# Side-chain swaps in a minibinder for a Bacillota inorganic diphosphatase

The target is an inorganic diphosphatase from Bacillota: MKSYLGKTVDIRIDRPIGSTHPKYPGLSYPVNYGYIPNVLGGDGEELDVYLLGVNEPVTEYKGKIIGIAHREDDVEDKLVAASVDLTFTKEHIEQAIRFQEKYYKTTVEVLK

The starting binder is: GPVSPEFAREVLRAIRERRDRHSPDEIIIILRAAVADDPEIRAEVEELVAEFRRRDRRYARALQRALEGP

All structures and outcomes here are computed predictions of the interface, not measurements.

1. What does F7H/H22T/I30V/R61I do to the starting binder? Predicted binding is far weaker, and no reliable pose emerges. Originally, F7 in the binder's first helix rests against target H21, K23 and Y24, H22 hydrogen-bonds to target H21, and I30 meets target L27, while R61 only grazes the target. Smaller side chains at 7 and 30 may loosen the packing, though no single swap can be blamed.

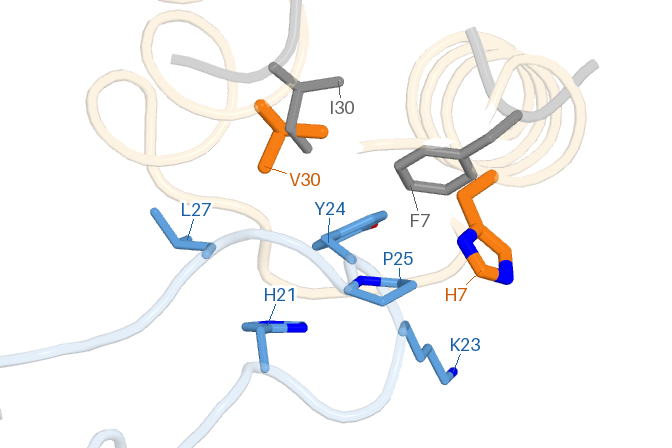
F7H and I30V near target H21, K23, Y24 and L27, with old side chains gray, new ones orange and target residues blue. Each close-up shows one of several predicted models, with close polar atoms joined by dashes; the text counts only contacts that most of the models share.

2. How does V3P/H22E/D25P/R32H fare? It scores far below the start, with no dependable placement. Binder V3 and R32 normally lie against target Y24 and Y103, respectively. D25, early in the second helix, forms a salt bridge with target R71 and a hydrogen bond with Y104. Proline can make neither, so D25P is a plausible culprit.

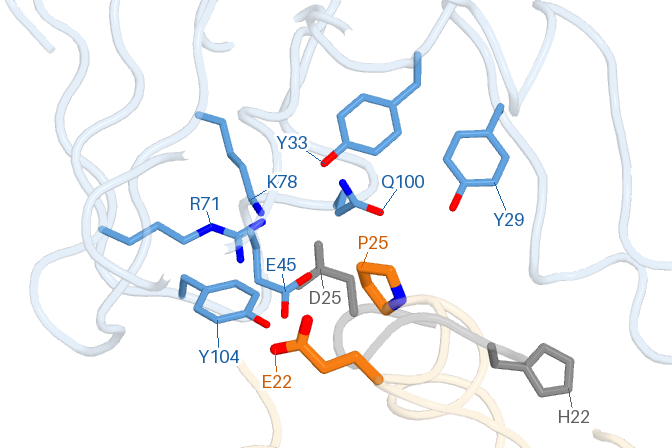
D25P and H22E, overlaid on the earlier pose, with target R71, K78, Q100 and Y104.

3. What about I30K/R32Y/R58N/R61A? This variant is expected to be a much weaker binder, and its position on the target is uncertain. Lysine puts a charge where binder I30 met the greasy target L27. In the fourth helix, asparagine lacks the charge behind R58's salt bridge to target E45. Either could be costly.

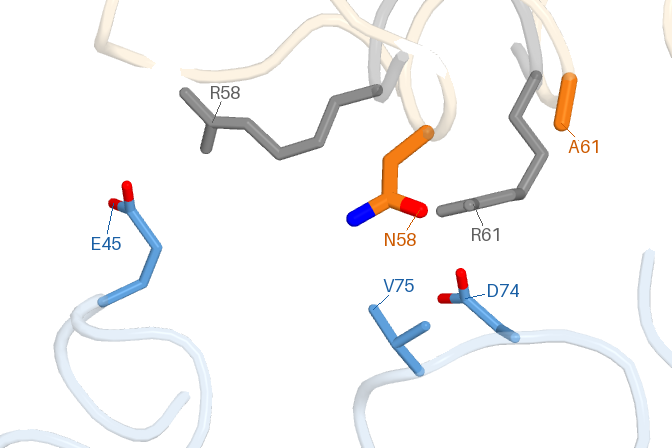
R58N and R61A, overlaid on the earlier pose, with target E45, D74 and V75.

4. How does the pair I29W/R58N compare with the start? It is predicted to impair binding severely, leaving no trustworthy pose. Binder I29 sits against target L27 and Y103, where tryptophan may be too bulky. The charge facing target E45 goes too, so the two effects cannot be separated.

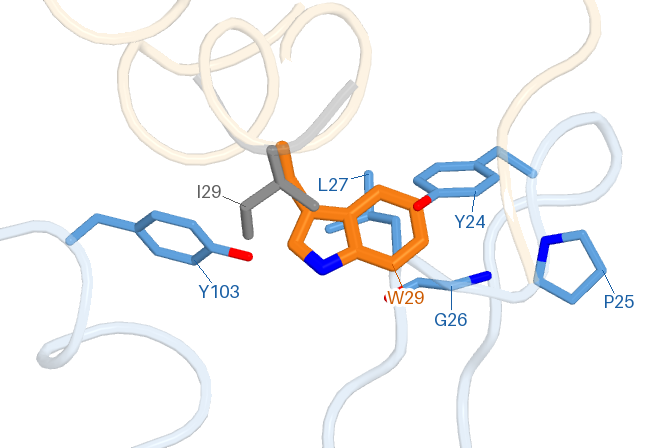
I29W, overlaid on the earlier pose, with target Y24, L27 and Y103.

5. What happens with V3L/F7L/E26D/R58H? Predicted binding is much weaker, with no clear docking arrangement. Binder E26, in the second helix, pairs with target R15, hydrogen-bonds to Y29 and leans on L27. Aspartate keeps the charge but may fall short of these partners. The variant also gives up the binder's F7 ring and R58 charge.

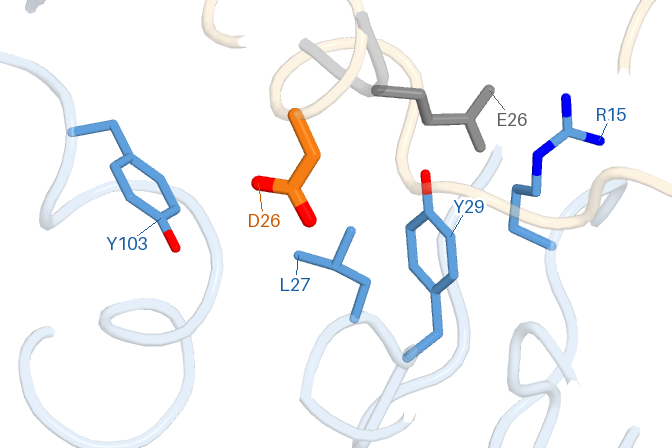
E26D with target R15, L27, Y29 and Y103.

6. What comes of G1L/V3R, in the binder's opening loop? It scores far below the start and cannot be placed reliably. Binder G1 brushes target Y24, and V3 nestles against it. Larger side chains, one of them charged, may fit poorly around that ring.

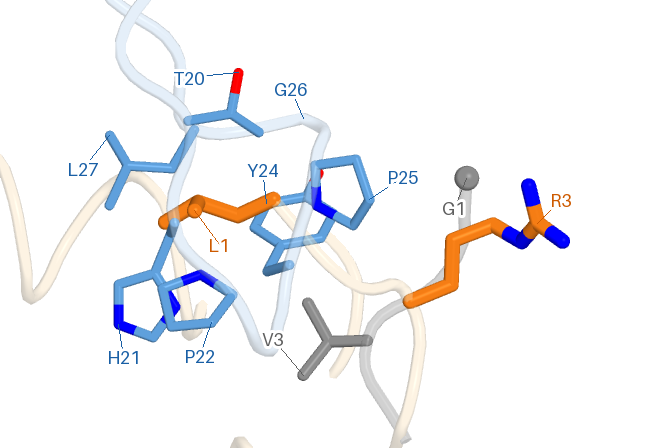
G1L and V3R, overlaid on the earlier pose, with target H21, P22, Y24 and P25.

7. How does I30M/R58L turn out? It is expected to be a far weaker binder, again without a convincing pose. Methionine is hydrophobic but more flexible than the isoleucine that met target L27, and leucine cannot form a salt bridge with target E45. Shape at one site and charge at the other may both matter.

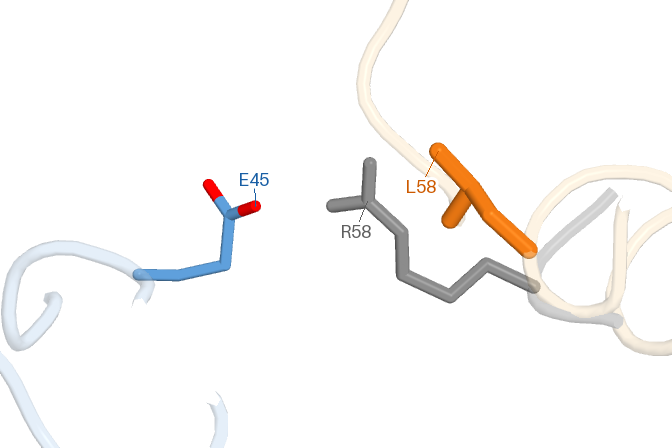
R58L, overlaid on the earlier pose, with target E45.

8. And F7N/I30T/A33I/R58P? These swaps are predicted to impair binding greatly, and the pose is unresolved. Small polar residues replace the binder's hydrophobic contacts with target Y24 and L27, while isoleucine adds bulk where A33 lies against Y24. Proline removes the charge facing target E45 and could distort the fourth helix.

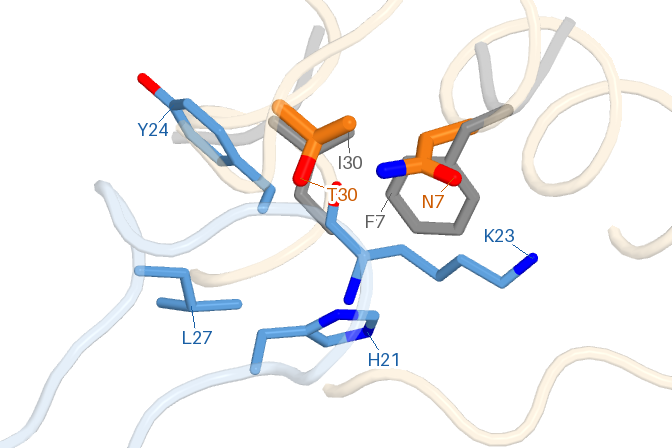
F7N and I30T, overlaid on the earlier pose, with target H21, K23, Y24 and L27.

9. What is the effect of V3L/D20G/P24R/R54E? Predicted binding is far weaker, with no settled pose. Of these binder residues, only V3 has a consistent partner, target Y24, so contacts explain little. Glycine at 20 and the loss of proline at 24 might loosen the turn into the second helix.

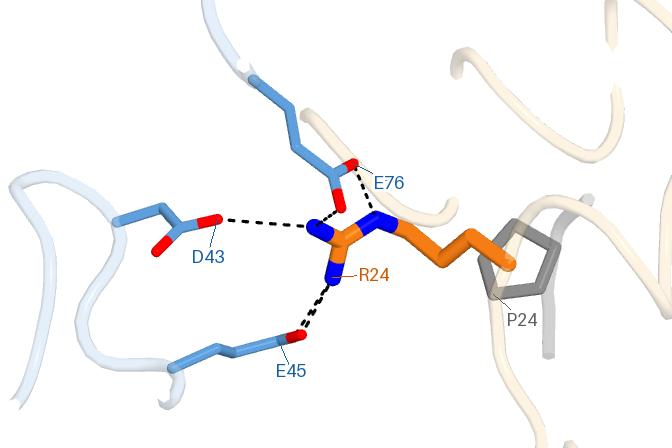
P24R with target D43, E45 and E76.

10. Where does V3T/F7Y/R21K/E26L land? It scores far below the start and yields no credible pose. Binder R21 only skims target R15, but E26 forms a salt bridge with it and hydrogen-bonds to Y29, and leucine can do neither. The swaps at 3 and 7 also add hydroxyl groups near target Y24, which may disturb packing.

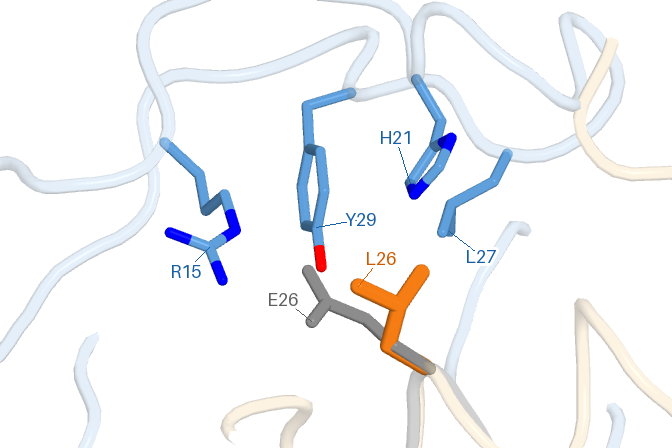
E26L, overlaid on the earlier pose, with target R15, H21, L27 and Y29.

11. What does V3I/F7M/D25Q/R65Q do? It is expected to be a much weaker binder, with its placement in doubt, so the start remains the best design so far. The glutamines remove the charges that paired binder D25 with target R71 and binder R65 with target D73. Those losses may contribute, as may the altered side chains facing target Y24.

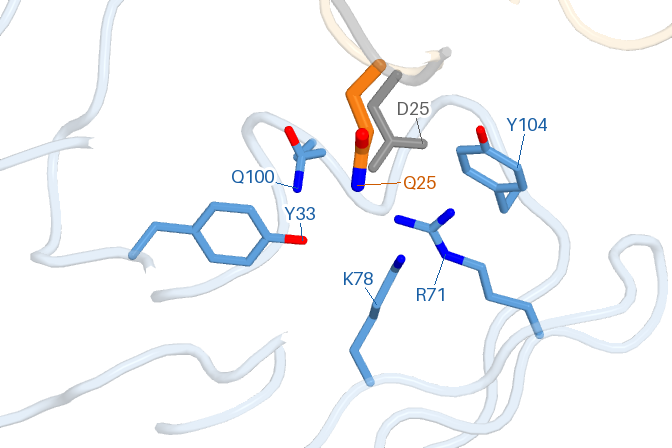
D25Q, overlaid on the earlier pose, with target R71, K78, Q100 and Y104.

12. How does R57A/A62T, in the fourth helix, fare? It is predicted to improve binding and becomes the best design so far. Neither position touches the target consistently, before or after, so contacts do not explain the gain. An indirect effect on the helix is possible.

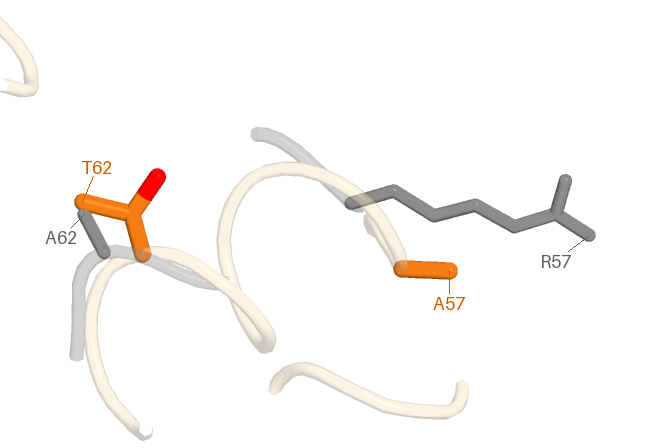
R57A and A62T, with no target residue near enough to draw.

13. What happens when V3S/A33V is added? The variant scores far below the best design so far, has no reliable pose and is dropped. Both binder positions lie against target Y24. Serine offers that ring less hydrophobic surface, and valine may crowd a space that suited alanine.

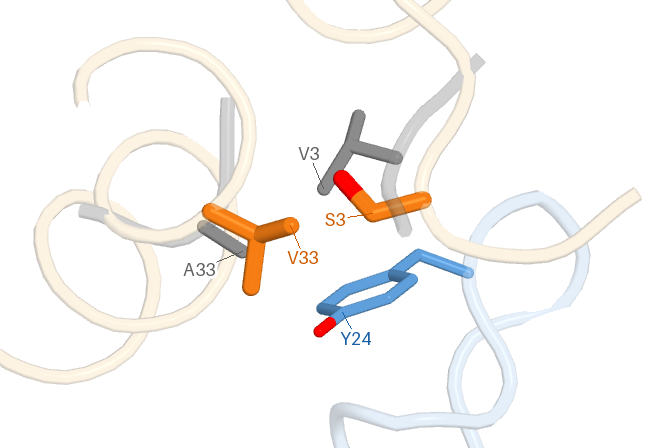
V3S and A33V, overlaid on the earlier pose, with target Y24.

14. What about adding G1S/I28V/R65I/E68R instead? Predicted binding is stronger, and all four swaps carry forward. Binder S1 keeps glycine's backbone hydrogen bond to target Y24, and V28 still meets target Y103. I65 stays against target Y104 but loses arginine's salt bridge and hydrogen bond to D73. R68 now supplies a salt bridge to D73, where E68 had no regular partner. This division of labor may be the benefit, though no swap is tested alone. Binder D25 also ends up near the like-charged target D74.

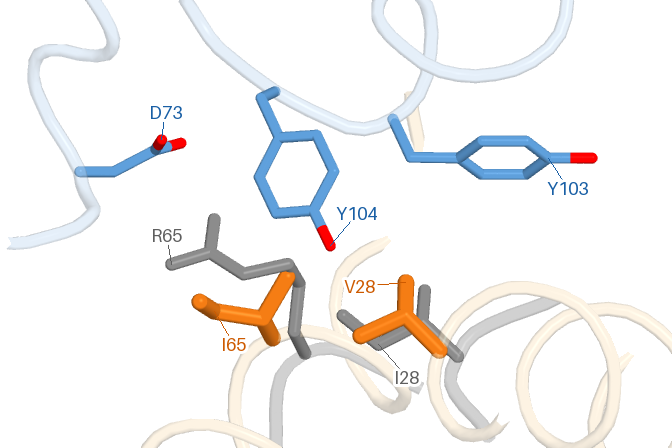
R65I and I28V with target D73, Y103 and Y104.

15. What does H22E/R32H do on this background? It is expected to give a stronger binder, and it becomes the best design so far. In its loop, binder E22 retains the hydrogen bond to target H21 and now packs against it too, while H32 stays on target Y103. Elsewhere, binder E26, I65 and P70 gain packing with target Y29, Y103 and K102, respectively, and R58 loses its contact with target D43. A snugger overall fit may explain the gain. Both swaps were also in variant 2, which points suspicion there toward the prolines, although the background differs.

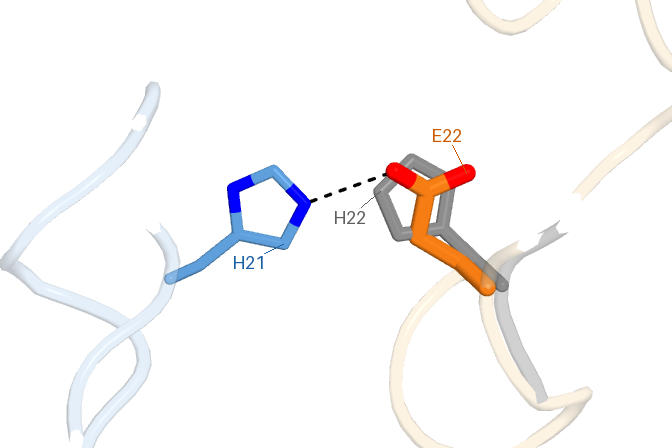
H22E with target H21.

16. How does F7D/E10D/R58Y/R61H compare? It scores far below the best design so far, and the pose shifts. Binder D7 keeps touching target Y24, joined by D10, but loses H21 and K23. Y58 trades the salt bridge with target E45 for a hydrogen bond to D74, and H61, at a formerly marginal position, hydrogen-bonds to the target's D73 backbone. Binder V3 and E22 lose their packing on target Y24 and H21, and D25 loses its hydrogen bond to target Q100. The new contacts apparently do not make up for the old.

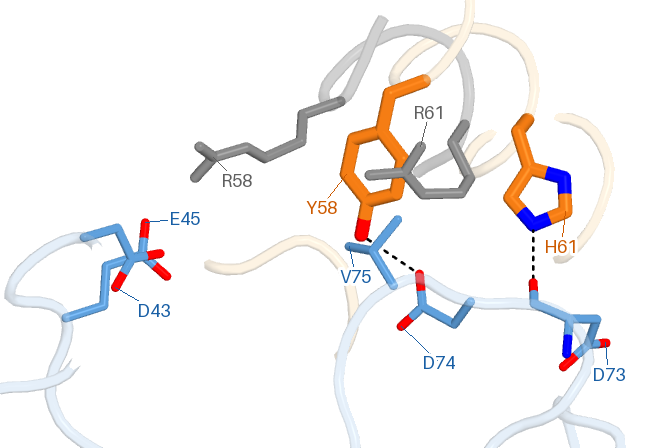
R58Y and R61H with target D43, E45, D73, D74 and V75.

The best design overall is variant 15, which carries G1S/H22E/I28V/R32H/R57A/A62T/R65I/E68R. It scores far above the start, and its interface is modelled with confidence: SPVSPEFAREVLRAIRERRDRESPDEIVIILHAAVADDPEIRAEVEELVAEFRRRDARYARTLQIALRGP

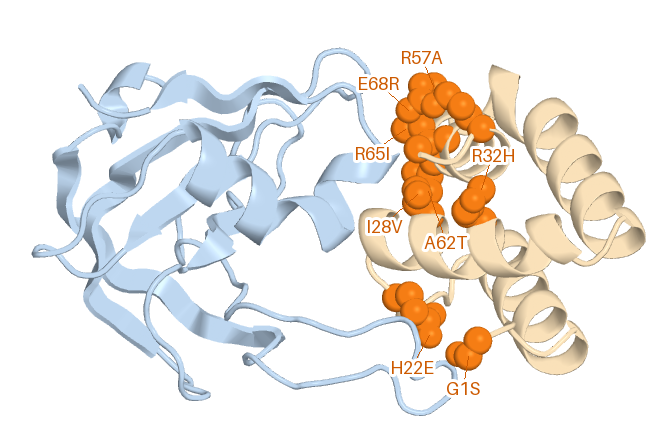
The final complex, with the target pale blue, the binder pale orange and side chains that differ from the start as orange spheres.

So what does this target want? The predictions favor closely fitted hydrophobic side chains around target Y24 and L27: valine at binder position 3, phenylalanine at 7, isoleucine at 29 and 30, and alanine at 33. Target Y103 and Y104 accommodate further packing from binder V28, H32 and I65.

They also favor matched charges and hydrogen bonds. Binder D25 pairs with target R71 and K78 and bonds to Q100 and Y104, E26 reaches target R15 and Y29, and E22 meets target H21. Arginines at binder positions 58 and 68 answer target E45 and D73.

The changes to avoid, by these predictions, are neutralizing D25, shortening or neutralizing E26, replacing R58, and altering the size or polarity of the hydrophobic residues around target Y24 and L27. Every variant combines swaps, so these are patterns across designs, and the cost of any single swap remains uncertain.